# Nanobody binding to a Pcc1-like KEOPS subunit

Target, a Pcc1-like subunit of the KEOPS complex from Halobacteria: MARAHDAVLSFSFEDERRARIVERSVRPEVGQIAGDRTTASLDREGETVTVTVSADDLVALRAGINTWSTLVSVGERADAVATGRY

Starting nanobody (VHH): QVQLQESGGGLVQAGGSLRLSCTASGRTSRLLLMGWFRQAPGKEREFVATVNRKSGSTDYADSVKGRFTISRDNAKNTVYLQMNSLKPEDTAVYYCAAAYFYTTIPELFAQYWGQGTQVTVSS

Computed backbone of the complex, before any changes:
């Protein structure tokens, strides 16, 4: 079912290792969040993680952008704590 | 996690110029987009301009193209909005905004917000 609105969120990391760790941290959430008022797909190429959010309206799109930007930020903080990088 | 502080607002006559500044602090190393929104009394907040800190690419609302210029100083974690040829309809509270990501919909990029600075353009 096609949704009316899309946003692409691109997150650039320092190197491929960090991007891969963040991708693994957030990928399980793709299936858990999809099917509400938004859907999302996740991809990584090199040091960049890309989330594509699709939504039925702009309110849902904004909520989806907020959700995914928060999830990626949490994944990044978890990596920084685990490696002692701050 | 990120704090944004605006400055440079004030009162100016139509046709005049102002330069706004916004400095980011906190976890700023991966901030990718910084930019500006504004909100006039009784209206919804609207996108003004954004700059990609990595690529230098900029985007502007149609209402300000050719009059406003966004620029950056990455060493100081600061962006500037040079506002020229100001009109009374530019009167608003101007908010700095930032995000860790790029988006294809610049009107929705903002993850963090500043407190706002008042710009008043008198006729």
């Amino acid at each position: 079912m096609a949704r009316a609105h899309d946003a692409v969120l691109s997150f650039s990391f320092e190197d491929e290792r960090r991007a891969r760790i963040v991708e693994r941290s957030v990928r399980p959430e793709v299936g858990q969040i999809a099917g509400d008022r938004t859907t999302a797909s996740l991809d990584r190429e090199g040091e960049t993680v890309t989330v594509t959010v699709s939504a039925d309206d702009l309110v849902a799109l904004r909520a989806g952008i907020n959700t995914w930007s928060t999830l990626v930020s949490v994944g990044e903080r978890a990596d920084a704590v685990a490696t002692g990088r701050y | 996690q990120v704090q944004l502080q605006e400055s440079g607002g004030g009162l100016v006559q139509a046709g005049g110029s102002l330069r706004l500044s916004c400095t980011a602090s906190g976890r700023t190393s991966r901030l990718l987009l910084m930019g500006w929104f504004r909100q006039a009394p009784g209206k919804e907040r609207e996108f003004v301009a954004t700059v990609n800190r990595k690529s230098g690419s900029t985007d502007y609302a149609d209402s300000v193209k050719g009059r406003f210029t966004i620029s950056r100083d990455n060493a100081k974690n600061t962006v500037y909005l040079q506002m020229n040829s100001l009109k009374p309809e530019d009167t608003a509270v101007y908010y700095c905004a930032a995000a860790y990501f790029y988006t294809t919909i610049p009107e929705l990029f903002a993850q963090y917000w500043g407190q706002g600075t008042q710009v008043t353009v008198s006729s």

The site comprises a target strand from Asp6 to Ser12, the loop residue Phe13, and a helical face running from Leu61 to Arg77. All structures and binding outcomes here are computed, and none is measured. Numbering is sequential along each chain and follows no antibody scheme. Each variant is compared with the reference, the best design so far.

## CDR3 and CDR1 beside the strand

Tyr100Val + Ile105Leu edits the binder's CDR3. The starting design has no reliable pose, so neither old residue has assignable contacts. With this pair, the predicted association seems to hold. The pose remains unresolved, and the starting design stays the reference.

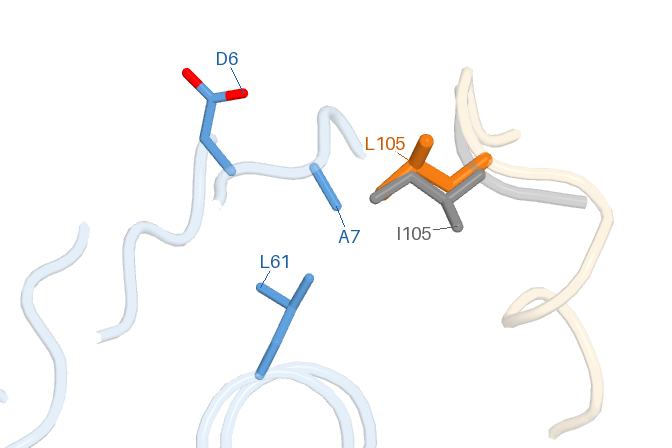
Ile105Leu near target Asp6, Ala7 and Leu61, with the old side chain gray, the new one orange and target residues blue. These views use one predicted model apiece and draw its polar contacts as dashes; some don't hold up in repeat predictions, and the text doesn't count them.

Tyr102Glu replaces another CDR3 residue with no defined contacts. If the binder is given this edit, it is expected to bind better, and the variant becomes the reference. Glu102 makes a backbone-to-backbone hydrogen bond with target Ser10. That bond does not use the carboxylate, so the new side chain may help indirectly, by letting the loop settle along the strand.

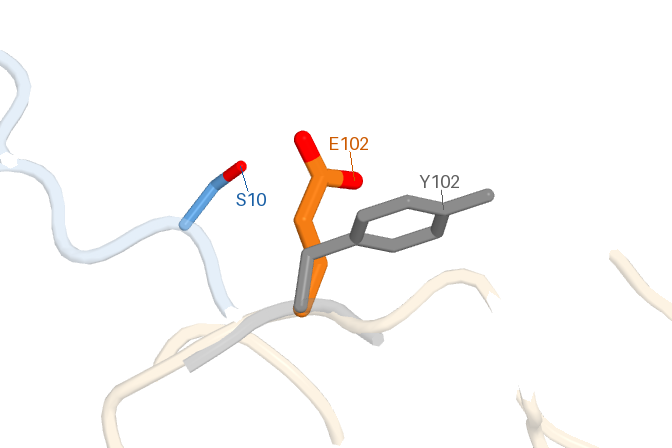
Tyr102Glu beside target Ser10.

Leu32Glu changes a CDR1 residue that grazes target Ser10 and Ser12. Should it be adopted, the target is predicted to be held much more tightly, so it is carried forward. Glu32 only grazes the same serines, while binder Gln1 now packs against target Arg77. A polar group may suit these hydroxyl-bearing neighbours better than leucine, but the contacts hardly explain so large a gain.

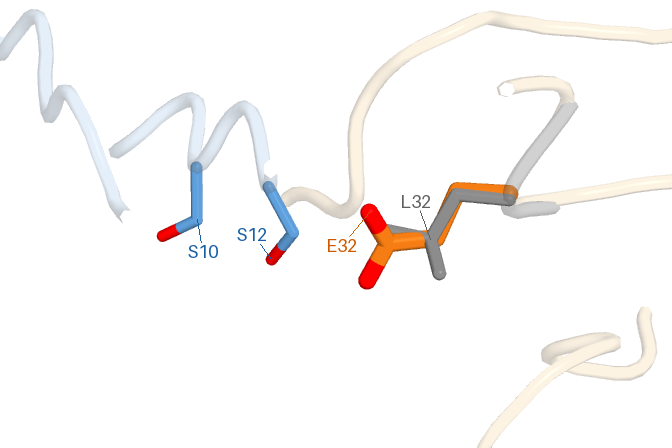
Leu32Glu beside target Ser10 and Ser12.

Phe101Leu alters the CDR3 residue lying against target Leu9, Phe11, Ile65 and Ser69. With leucine here, the modelled association deteriorates sharply. No dependable pose remains. The ring spans strand and helix, and a smaller, branched side chain probably cannot fill that space, even though it is hydrophobic.

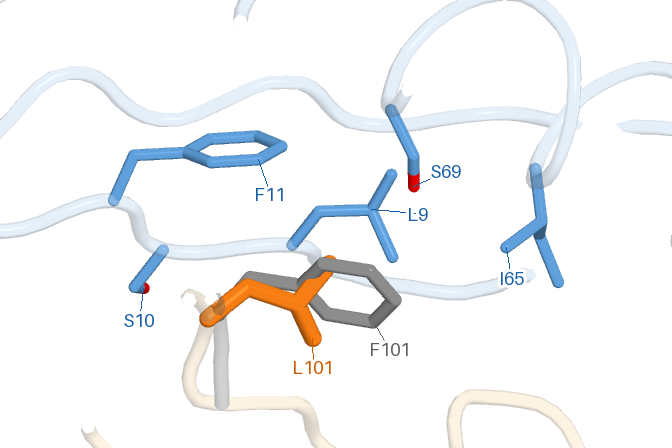
Phe101Leu among target Leu9, Ser10, Phe11, Ile65 and Ser69.

Glu32Val + Tyr100Phe edits two peripheral binder residues: Glu32 brushes target Ser10 and Ser12, and Tyr100 brushes Ser10, Phe11 and Ser73. Given both, the binder is expected to bind worse. Val32 has no persistent contact, while Phe100 keeps the tyrosine's light ones. Both edits remove polar groups near serines, which may be the cost, but their effects cannot be separated.

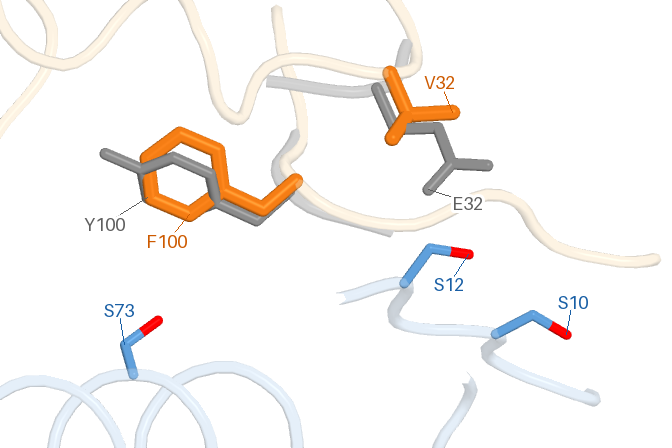
Glu32Val + Tyr100Phe near target Ser10, Ser12 and Ser73.

Tyr100Lys edits that same lightly engaged tyrosine alone. Should lysine be adopted, the predicted hold is tighter, and this variant becomes the reference. Lys100 just reaches target Phe11, and binder Gln1 no longer packs against Arg77. The contacts do not account for the gain, though a flexible, charged side chain may suit the interface rim.

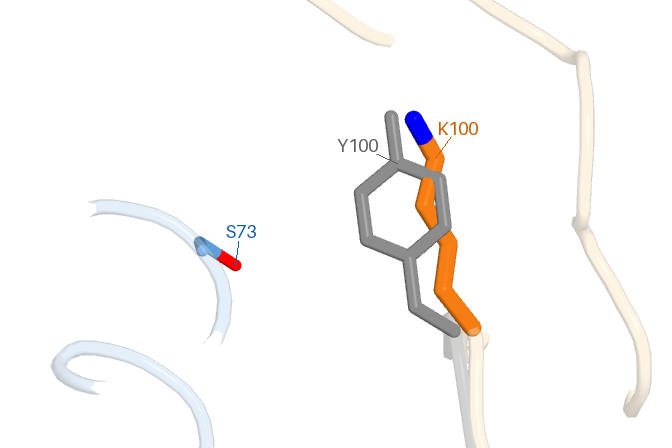
Tyr100Lys near target Ser73.

## The helical face

Arg30Phe + Leu108Gln changes both ends of the interface. In CDR1, Arg30 hydrogen-bonds to the backbone of target Ser12, packs against Phe13 and Glu76, and forms a salt bridge with Glu76. In CDR3, Leu108 rests on target Leu61, Arg62 and Ile65. With the pair, the computed association deteriorates greatly. Phe30 keeps only the packing against Glu76, and Gln108 loses Leu61. Either the lost polar bonds or the poorer hydrophobic cover could be responsible.

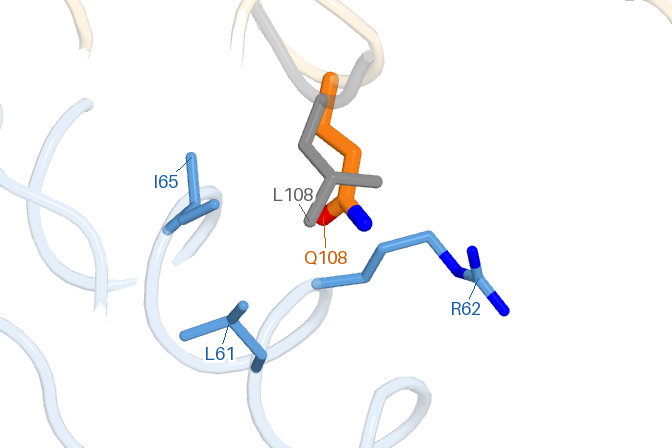
Leu108Gln against target Leu61, Arg62 and Ile65.

Leu108Gly removes just the side chain covering those three helix residues. If the binder is given this edit, the prediction is that it binds worse, and the reference keeps leucine. Gly108 makes only a faint contact with target Ile65. Leucine therefore seems to contribute in its own right, probably by burying this largely nonpolar patch.

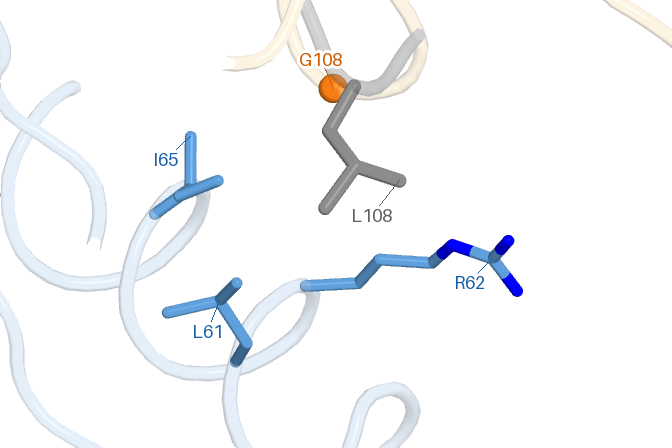
Leu108Gly against target Leu61, Arg62 and Ile65.

## The strand edge and the strand–helix groove

Thr104Ile alters a CDR3 residue that packs against target Val8 and hydrogen-bonds to its backbone through both main chain and side chain. Should isoleucine be adopted, the target is expected to be held far more weakly. The model no longer settles on a pose. Isoleucine keeps threonine's branching but adds bulk and lacks the hydroxyl, and either difference could disrupt the pairing.

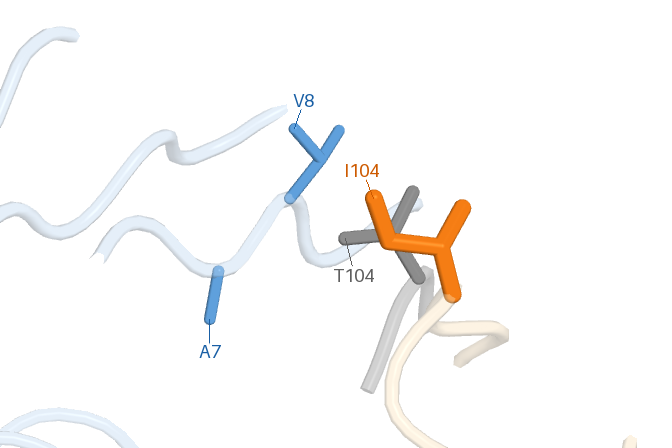
Thr104Ile beside target Ala7 and Val8.

Lys100Arg + Thr103Ile replaces the binder lysine that grazes target Phe11 and a threonine that hydrogen-bonds to the Val8 backbone. With these edits, the predicted association improves, and both enter the reference. Arg100 still only grazes Phe11, whereas Ile103 trades the hydrogen bond for packing against Ala7, Leu9 and Ile65. Filling that hydrophobic groove is a plausible reason, although neither edit is tested alone.

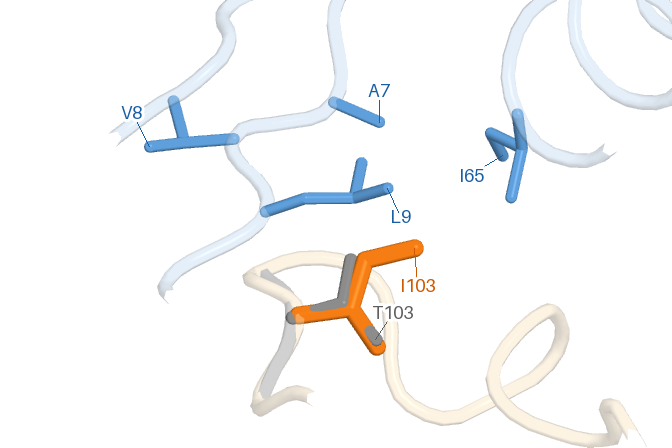
Thr103Ile among target Ala7, Val8, Leu9 and Ile65.

Thr104Met puts a long, flexible side chain in place of the threonine bonded to target Val8. Given methionine, the binder is predicted to bind much worse. Met104 still packs against Val8, but both hydrogen bonds disappear and binder Ile103 loses target Ala7. A new bond from binder Gln111 to target Ser69 does not compensate. Packing alone apparently cannot keep the loop seated on the strand.

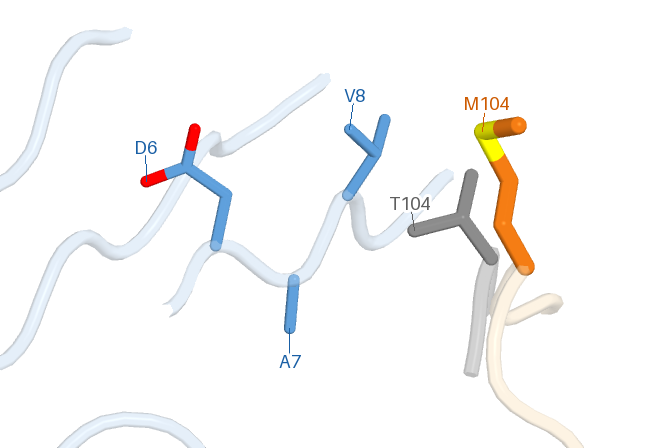
Thr104Met beside target Asp6, Ala7 and Val8.

Phe101Gly removes the binder ring that, in this reference, contacts target Leu9, Phe11 and Ser69. Should glycine be adopted, the modelled hold is far weaker. The pose becomes uncertain, as it does with leucine. An empty groove and a floppier loop could both contribute.

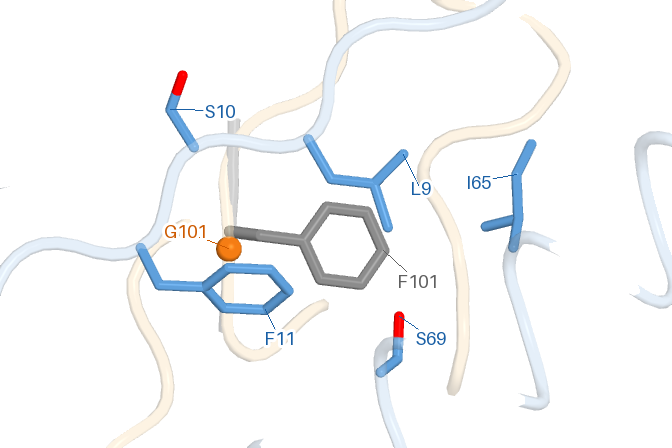
Phe101Gly among target Leu9, Ser10, Phe11, Ile65 and Ser69.

Thr104Ser takes a methyl group from the binder residue paired with target Val8. With serine, the computed association is about the same, and the reference retains threonine. Ser104 preserves both hydrogen bonds and the packing. The methyl thus appears dispensable, and a small side chain carrying a hydroxyl seems to be what matters.

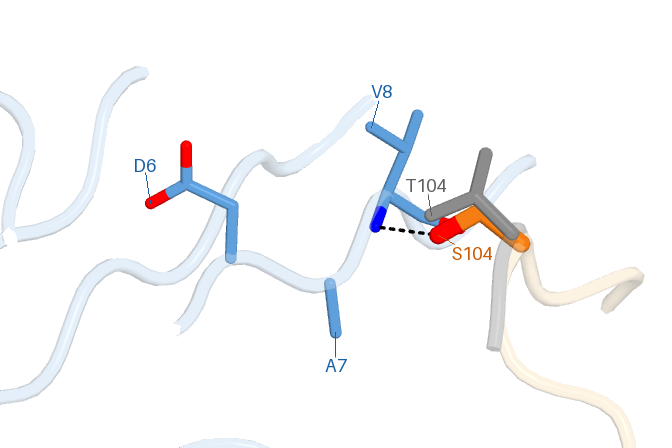
Thr104Ser beside target Asp6, Ala7 and Val8.

Thr104Tyr swaps the same Val8-bonded threonine for a phenol ring. If the binder is given tyrosine, it is expected to bind far worse. Tyr104 makes only glancing contact with target Val8, and neither hydrogen bond survives. Its hydroxyl presumably sits too far from the main chain to substitute, and the ring may crowd the strand edge.

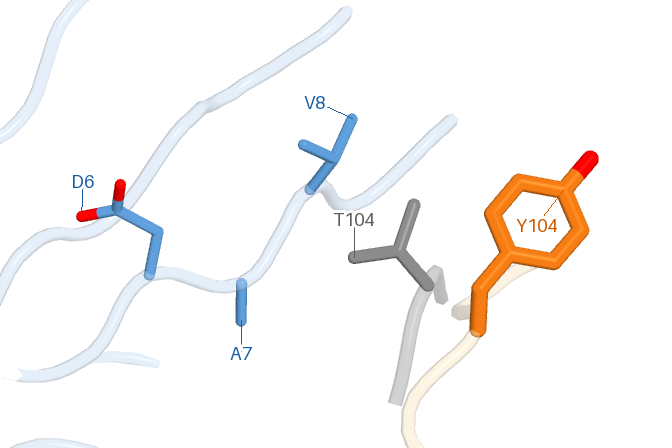
Thr104Tyr beside target Asp6, Ala7 and Val8.

Phe101Gln puts an amide where the binder's ring meets target Leu9, Phe11 and Ser69. Should it be adopted, the target is predicted to be held more weakly. Gln101 still packs against Leu9 and Phe11, and it hydrogen-bonds to Ser69. That bond may explain why the pose survives here but not with leucine or glycine, yet it does not seem to replace the ring's broad surface.

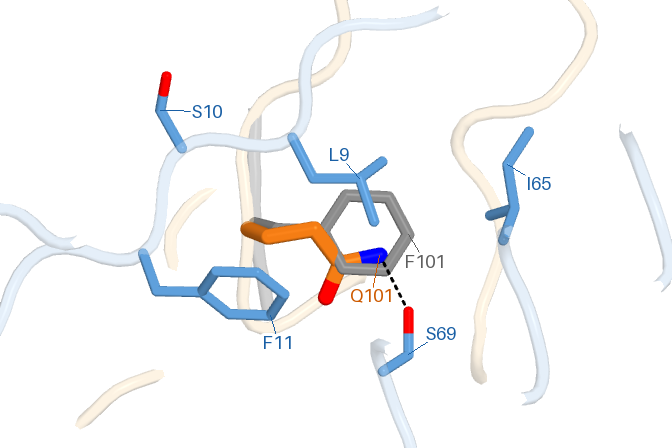
Phe101Gln among target Leu9, Ser10, Phe11, Ile65 and Ser69.

## CDR1 at Ser12

Glu32Tyr replaces the binder glutamate that skims target Ser10 and Ser12. With tyrosine, the predicted association seems to hold, and the reference is unchanged. Tyr32 packs against Ser12 and hydrogen-bonds to its backbone, and binder Gln111 bonds to target Ser73. However, binder Arg30 loses its own Ser12 bond and its packing against Glu76. Gains and losses may cancel, and a negative charge appears unnecessary at position 32.

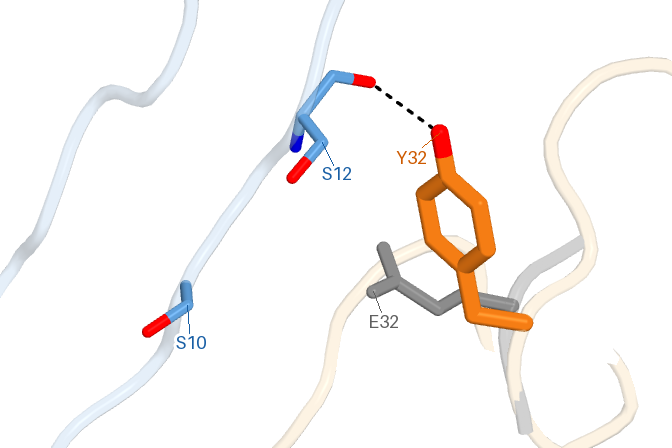
Glu32Tyr beside target Ser10 and Ser12.

## What the target favors

The best design carries Leu32Glu + Tyr100Arg + Tyr102Glu + Thr103Ile. It has a confidently modelled interface and is predicted to bind far better than the starting nanobody.

Final sequence: QVQLQESGGGLVQAGGSLRLSCTASGRTSRLELMGWFRQAPGKEREFVATVNRKSGSTDYADSVKGRFTISRDNAKNTVYLQMNSLKPEDTAVYYCAAARFEITIPELFAQYWGQGTQVTVSS

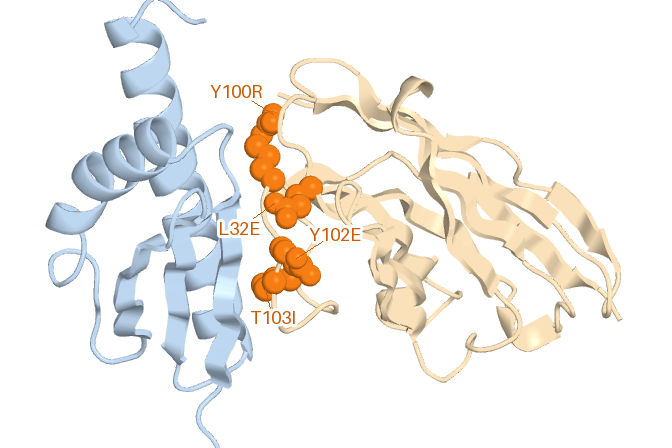
The final complex, with the target pale blue, the binder pale orange and side chains that differ from the start as orange spheres.

The predictions favor a CDR3 that pairs with the target strand, through backbone bonds from Glu102 to Ser10 and from Thr104 to Val8. Binder position 104 needs a small hydroxyl side chain, threonine or serine, and the bulkier isoleucine, methionine and tyrosine are best avoided.

Hydrophobic binder residues cover the adjoining surface. Phenylalanine at 101 outperforms leucine, glycine and glutamine against target Leu9, Phe11 and Ser69. Leu108 covers Leu61, Arg62 and Ile65 and should not be stripped to glycine. Ile103 fills the groove at Ala7, Leu9 and Ile65, though its benefit is seen only together with Arg100.

At the rim, the predictions favor polar binder side chains: glutamate over tyrosine at 102, lysine or arginine at 100, and glutamate or tyrosine over leucine at 32. Arg30 looks worth keeping for its salt bridge to target Glu76, although it is never edited alone. Binder Arg27 lies close to the like-charged target Arg77, a possible repulsion that remains untested.